The binder covers a face of the putative lipoprotein YiaD from Acinetobacter baumannii where a helix lies beside β-strands, exposing hydrophobic side chains among charged ones. The binder is a nanobody, with three variable loops (CDR1 to CDR3) on a framework. All structures and binding outcomes here come from computer prediction, not measurement.

Target: MLKETPNANIKIVGHTDSDGDDTKNLELSQRRAISVKNALSNDFGISAERLQTDGAGKNMPLVPNTTAEQKSKNRRVEFIKL

Starting binder: QVQLQESGGGLVQPGGSLRLSCAASGSISSILIMGWYRQVPGKERELVATITSVGITGFADSARGRFTISRGNAKNTVYLQMNNLKPEDTAVYYCWSYSYRRGPERTWGQGTQVTVSS

Predicted complex (target, then binder):
Amino acid sequence: MLKETPNANIKIVGHTDSDGDDTKNLELSQRRAISVKNALSNDFGISAERLQTDGAGKNMPLVPNTTAEQKSKNRRVEFIKL
Amino acid sequence: QVQLQESGGGLVQPGGSLRLSCAASGSISSILIMGWYRQVPGKERELVATITSVGITGFADSARGRFTISRGNAKNTVYLQMNNLKPEDTAVYYCWSYSYRRGPERTWGQGTQVTVSS
Repeated sequence: MLKETPNANIKIVGHTDSDGDDTKNLELSQRRAISVKNALSNDFGISAERLQTDGAGKNMPLVPNTTAEQKSKNRRVEFIKL
Repeated sequence: QVQLQESGGGLVQPGGSLRLSCAASGSISSILIMGWYRQVPGKERELVATITSVGITGFADSARGRFTISRGNAKNTVYLQMNNLKPEDTAVYYCWSYSYRRGPERTWGQGTQVTVSS
């Protein structure tokens, strides 16, 4: 009996820039991740059981938070293949 | 902002194949999902296929097994390979993207006609 290979999973991670309160940034980043999960499962045909969400708040900057342009790059959502 | 340009549509006989392309430009590093919808006149758009920025794909039941979706080397182009085409596949096919920067941003291409007729 052959088993199917496991489905790939995605971790959806929300991020903020450095502005604002740490707790509010964690909440915002989690809401961003959940919003993207809902879009994937409701609109784009990817089952919710394949999706995990996380909010990193401002703790994982992609670039320094010095300029408005850099802050805009940090305000992002990323996918990590699990 | 993201801009999308489709190509590759046309007239094909039943059982034939077409490959659609969608080239993205602009703020492409923020794109999370790209894909294809199609619309028959008088009906709602329906999902055909999706591909995430990490290569995970999804398909509507009508497309599974006949269509594949892939990304180009630069990750700014998405292809829909359509095989064993049927008259029911006749529609305008729209490339579509979902980005997240300051909030969700959804972008549609202009559409490319696919006609499957003998």

Numbering runs sequentially along each chain rather than by an antibody scheme, and residues are the binder's unless marked as the target's. Each design is built on and compared with the working design, the best so far, which is initially the starting binder.

## Design 1: position 52

With methionine in place of Thr52 in CDR2, is the binder going to bind worse?

Result: No, it is predicted to bind about equally. Methionine keeps threonine's contacts with target Ile10 and Phe79 and also reaches target Ile46. The binder shifts, gaining a hydrogen bond from Arg101 to target Ser72 but losing Thr50's hold on target Phe44. These changes may cancel, and Thr52 stays.

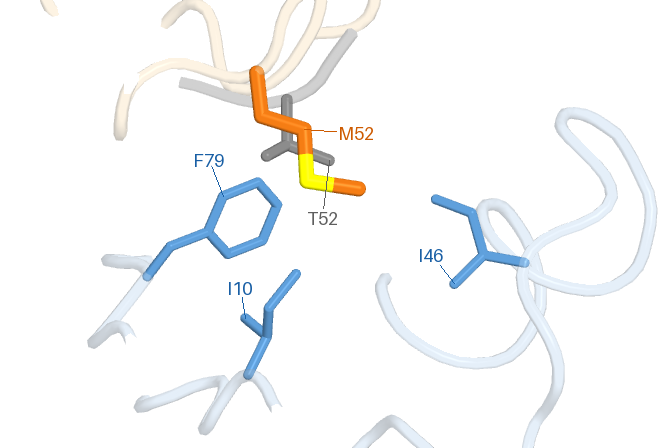
Methionine (orange, new) in place of Thr52 (gray, old), with target Ile10, Ile46 and Phe79 (blue). These views use one predicted model apiece and draw its polar contacts as dashes; the text follows the consensus of the predictions, so the two can differ.

## Design 2: positions 33 and 56

Say we put leucine in place of both Ile33 in CDR1 and Ile56 in CDR2. Gain, loss or no real change?

Result: No real change in predicted binding. Leu33 meets target Leu40 and Phe44 as isoleucine does. Leu56 keeps target Ile10, trading target Ala8 for Ile46 and Arg50. Similar size and hydrophobicity probably explain the tolerance. Both isoleucines remain.

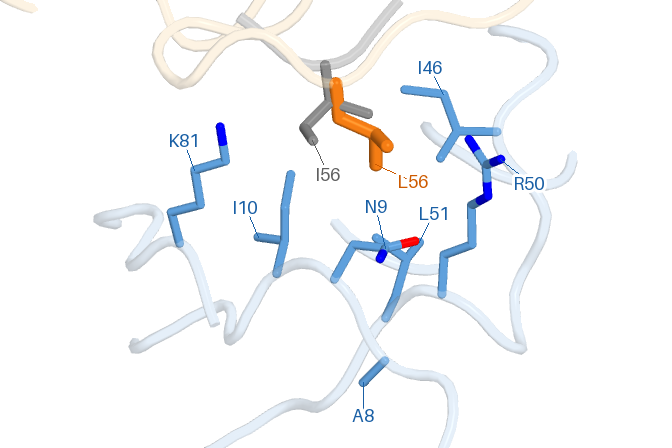
Leucine in place of Ile56, with target Ala8, Ile10, Ile46 and Arg50.

## Design 3: position 100

With lysine in place of Tyr100 in CDR3, how does binding compare with the working design?

Result: It is predicted to be weaker. Tyrosine lies against target Arg32, Val36 and Val77, whereas the variant cannot be placed reliably. Lysine probably covers the valines poorly and brings positive charge near the arginine. Tyr100 stays.

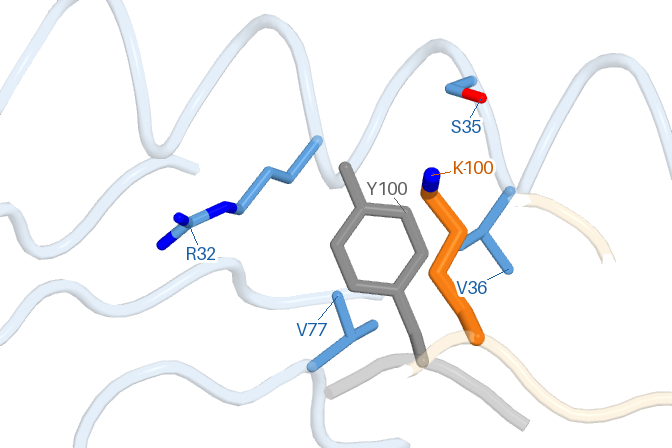
Lysine in place of Tyr100, with target Arg32, Val36 and Val77.

## Design 4: position 102

How does histidine in place of Arg102 in CDR3 alter recognition of the target?

Result: Predicted recognition is essentially unchanged. Arginine only grazes target Arg32 and Arg75, and histidine only grazes target Ser72 and Arg75, so little seems at stake. Arg102 remains.

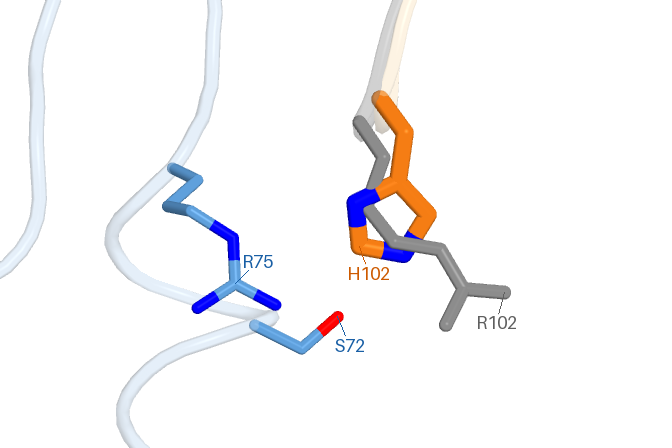
Histidine in place of Arg102, with target Ser72 and Arg75.

## Design 5: position 106

Is leucine in place of Arg106 in CDR3 going to weaken binding?

Result: No, modelled binding is about equal. A salt bridge to target Asp43 gives way to hydrophobic contact with target Phe44, and Thr50 loses its hydrogen bond to that phenylalanine's backbone. The salt bridge appears dispensable, but the edit is not adopted.

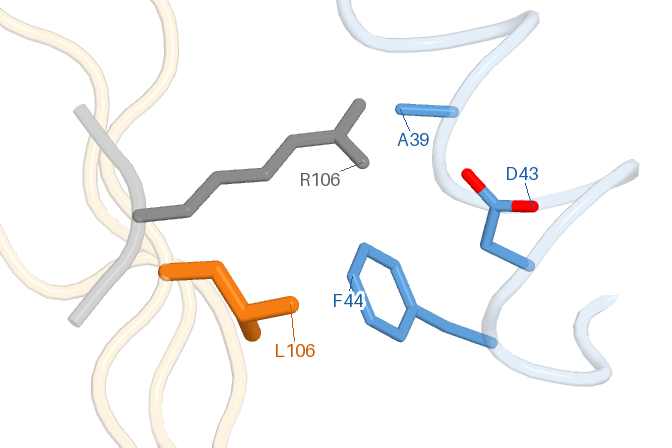
Leucine in place of Arg106, with target Asp43 and Phe44.

## Design 6: positions 32 and 101

Say we put tyrosine in place of Leu32 in CDR1 and histidine in place of Arg101 in CDR3. Gain, loss or no real change?

Result: A predicted loss, with the binder's placement uncertain. Leu32 nestles against target Val36, Val77 and Phe79, while Arg101 only brushes target Arg75 and Arg76. Tyrosine may be too bulky for leucine's spot, though the two effects cannot be separated. Both edits are dropped.

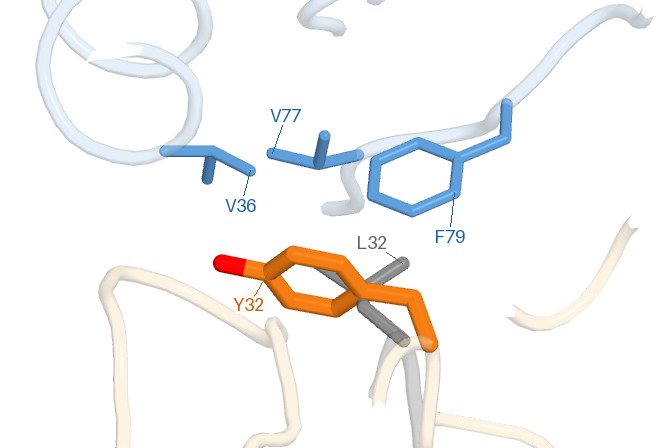
Tyrosine in place of Leu32, overlaid on the earlier pose, with target Val36, Val77 and Phe79.

## Design 7: position 53

With glycine in place of Ser53 in CDR2, how does binding compare with the working design?

Result: It is computed to be weaker, and no dependable arrangement emerges. Serine's faint contact with target Phe79 hardly explains this; glycine may make the loop too flexible. Ser53 stays.

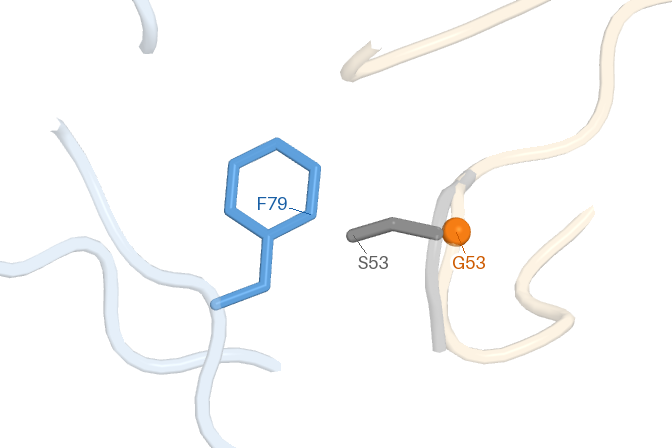
Glycine in place of Ser53, with target Phe79.

## Design 8: position 106

How does asparagine in place of Arg106 alter recognition?

Result: Predicted recognition improves. The salt bridge to target Asp43 disappears, as does the hydrogen bond from framework Tyr37 to that residue's backbone, and asparagine merely skims target Phe44. The contacts do not explain the gain, and since leucine brings none, removing the charge seems insufficient. Asn106 enters the working design.

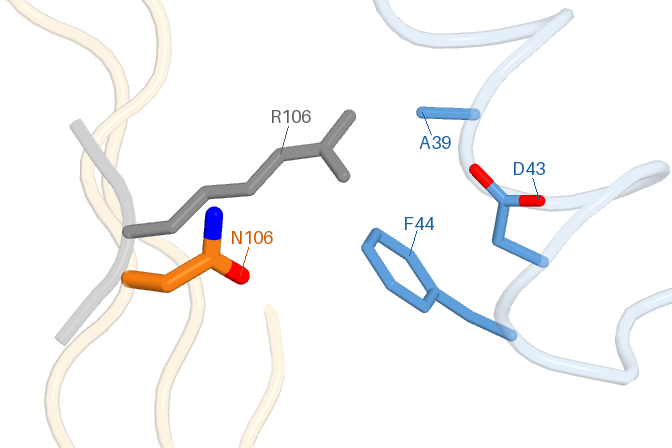
Asparagine in place of Arg106, with target Asp43 and Phe44.

## Design 9: positions 32 and 33

With glutamine in place of Leu32 and phenylalanine in place of Ile33, is the binder going to bind worse?

Result: Yes, far worse by prediction, and its position becomes uncertain. The original pair covers target Val36, Leu40, Phe44, Val77 and Phe79. A polar amide may suit this greasy patch poorly, and a large ring may crowd it; either or both could be responsible. Neither is kept.

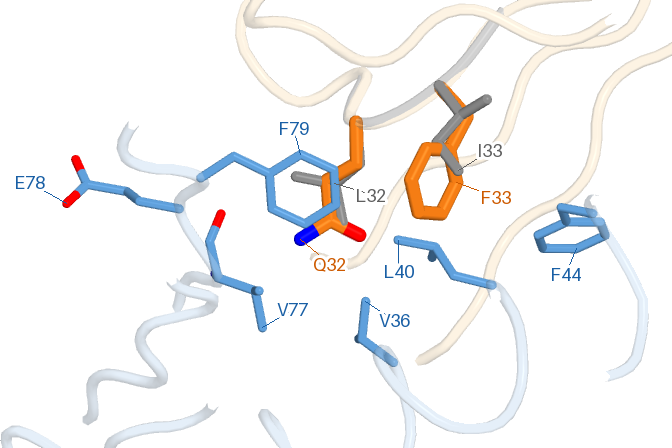
Glutamine and phenylalanine in place of Leu32 and Ile33, overlaid on the earlier pose, with target Val36, Leu40, Phe44, Val77 and Phe79.

## Design 10: positions 32 and 98

Say we put glutamine in place of Leu32 and arginine in place of Tyr98 in CDR3. Gain, loss or no real change?

Result: A large predicted loss, with no reliable placement. Tyr98 rests on target Ala39 and Phe44, and Leu32 on the valines and phenylalanine nearby. Putting polar or charged groups on both nonpolar spots is probably costly, though neither edit is isolated. Both are discarded.

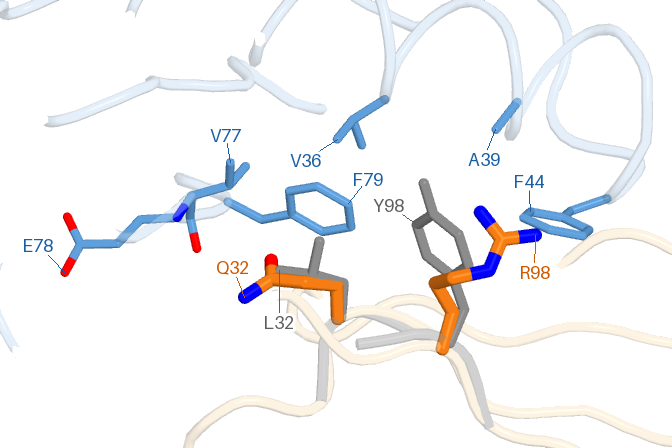
Glutamine and arginine in place of Leu32 and Tyr98, overlaid on the earlier pose, with target Val36, Ala39, Phe44, Val77 and Phe79.

## Design 11: positions 98 and 100

With histidine in place of Tyr98 and glutamine in place of Tyr100, how does binding compare with the working design?

Result: It is predicted to be weaker. His98 keeps target Phe44 but loses target Ala39; Gln100 keeps target Val36 and Val77 but loses target Arg32. Together, the smaller, more polar side chains seem to cover the helix less well. Both tyrosines stay.

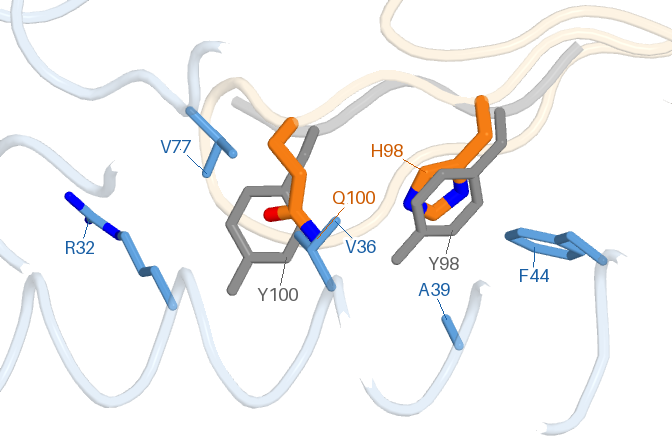
Histidine and glutamine in place of Tyr98 and Tyr100, with target Arg32, Val36, Ala39, Phe44 and Val77.

## Design 12: positions 32 and 102

How do asparagine in place of Leu32 and leucine in place of Arg102 alter recognition?

Result: Modelled recognition worsens. Asn32 hydrogen-bonds to the backbone of target Val77 and keeps target Phe79, but loses target Val36. The binder shifts, and Ile33 leaves target Leu40. Leu102 rests against target Arg75, removing a close pairing of positive charges. Lost hydrophobic contact plausibly outweighs these benefits, and neither edit is kept.

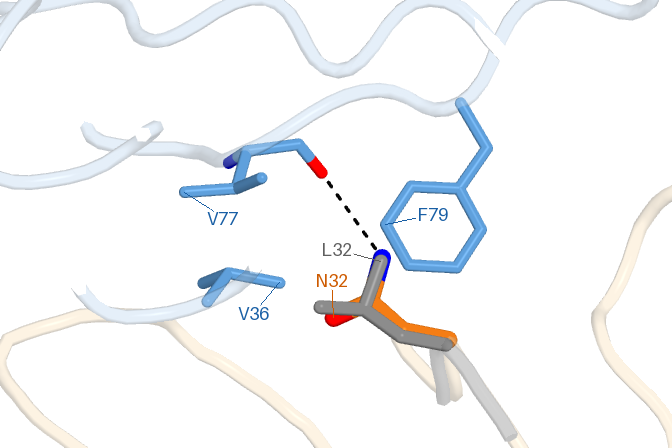
Asparagine in place of Leu32, with target Val36, Val77 and Phe79.

## Design 13: positions 57 and 58

Are isoleucine in place of Thr57 and serine in place of Gly58, both in CDR2, going to weaken binding?

Result: No, predicted binding is better. The old residues only graze target Arg50 and Gly45, respectively. Now Ile57 brushes target Lys3, Glu4 and Thr5, Ser58 sits against target Leu2, and Val54 gains target Ile80. Engaging the start of the target chain may help, though neither edit can be credited alone. Both join the working design.

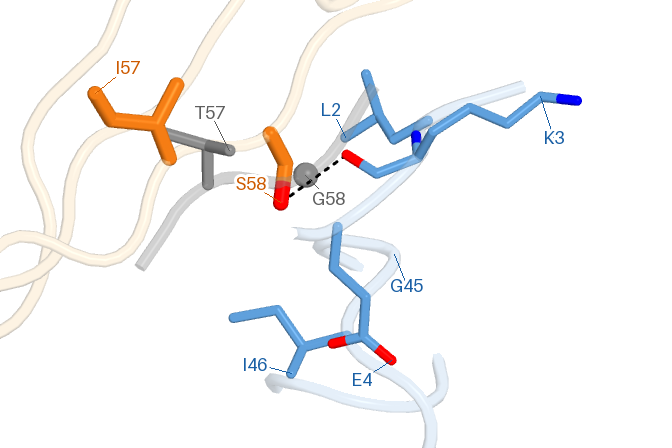
Isoleucine and serine in place of Thr57 and Gly58, with target Leu2, Lys3, Glu4 and Gly45.

## Design 14: positions 54 and 58

Say we put leucine in place of Val54 in CDR2 and glycine back in place of Ser58. Gain, loss or no real change?

Result: No real change is predicted. Leu54 adds target Ile10 to valine's contacts with target Phe79, Ile80 and Lys81. Gly58 gives up target Leu2, while Thr50 regains target Phe44 and Thr52 reaches target Ile46. Either Ser58 matters little or the new contacts compensate. The working design stands.

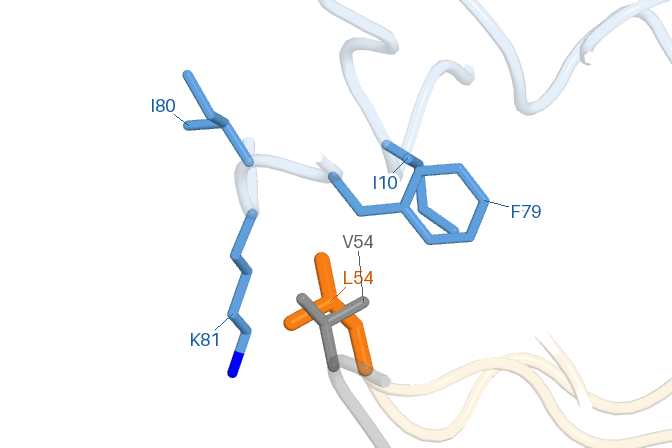
Leucine in place of Val54, with target Ile10, Phe79, Ile80 and Lys81.

## Design 15: positions 59 and 98

With isoleucine in place of Phe59 in CDR2 and lysine in place of Tyr98, how does binding compare with the working design?

Result: It is predicted to be far weaker, with no trustworthy placement. Phe59 hydrogen-bonds to target Lys3 backbone to backbone, which isoleucine could in principle do too. Suspicion therefore falls on lysine, a charge where tyrosine covers target Ala39 and Phe44, but this is unproven. Both edits are dropped.

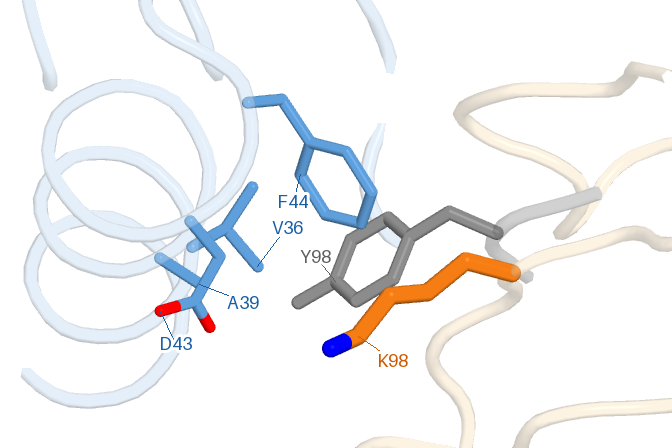
Lysine in place of Tyr98, with target Ala39 and Phe44.

## Design 16: position 50

How does leucine in place of Thr50 in CDR2 alter recognition?

Result: Predicted recognition improves. In the working design, Thr50 has no consistent target contact, while leucine lightly touches target Phe44 and Ile46. A nonpolar side chain may suit these neighbours, though such faint contacts are an incomplete explanation. Leu50 is kept.

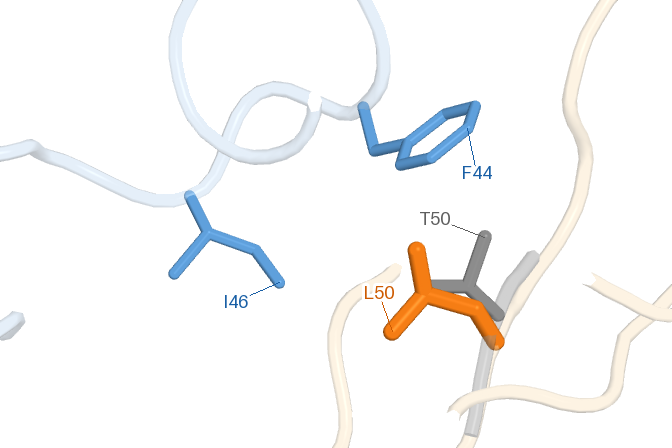
Leucine in place of Thr50, with target Phe44 and Ile46.

## What the target wants

The best design overall carries Leu50, Ile57, Ser58 and Asn106. It is predicted to bind far better than the starting binder, with a confidently modelled interface.

Final binder: QVQLQESGGGLVQPGGSLRLSCAASGSISSILIMGWYRQVPGKERELVALITSVGIISFADSARGRFTISRGNAKNTVYLQMNNLKPEDTAVYYCWSYSYRRGPENTWGQGTQVTVSS

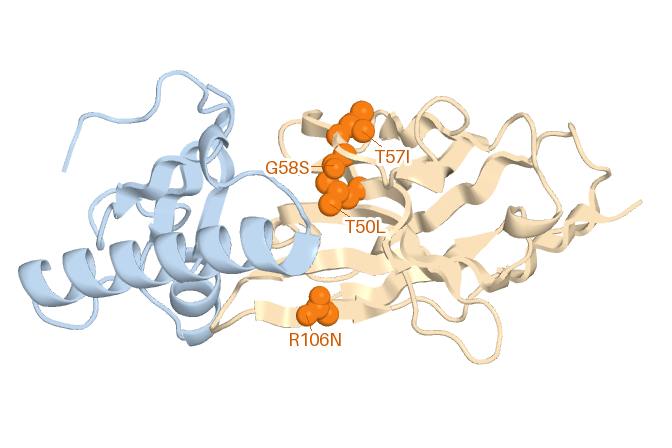
The final complex, with the target pale blue, the binder pale orange and side chains that differ from the start as orange spheres.

The predictions favor preserving a hydrophobic centre. Ile33, Leu47, Trp96 and Tyr98 surround target Phe44; Leu32, Thr52 and Val54 meet target Phe79; Ile56 covers target Ile10; and Tyr100 spans target Arg32, Val36 and Val77. The preferred side chains are leucine at 32, tyrosine at 98 and 100, and medium aliphatic ones at 33, 54 and 56, with threonine or methionine at 52.

Around that centre, the predictions favor leucine at 50, isoleucine and serine together at 57 and 58, and asparagine at 106, even without a salt bridge. They argue against glycine at 53, lysine at 100 and, on the evidence of paired edits only, polar or bulky replacements at 32 and positive charge at 98.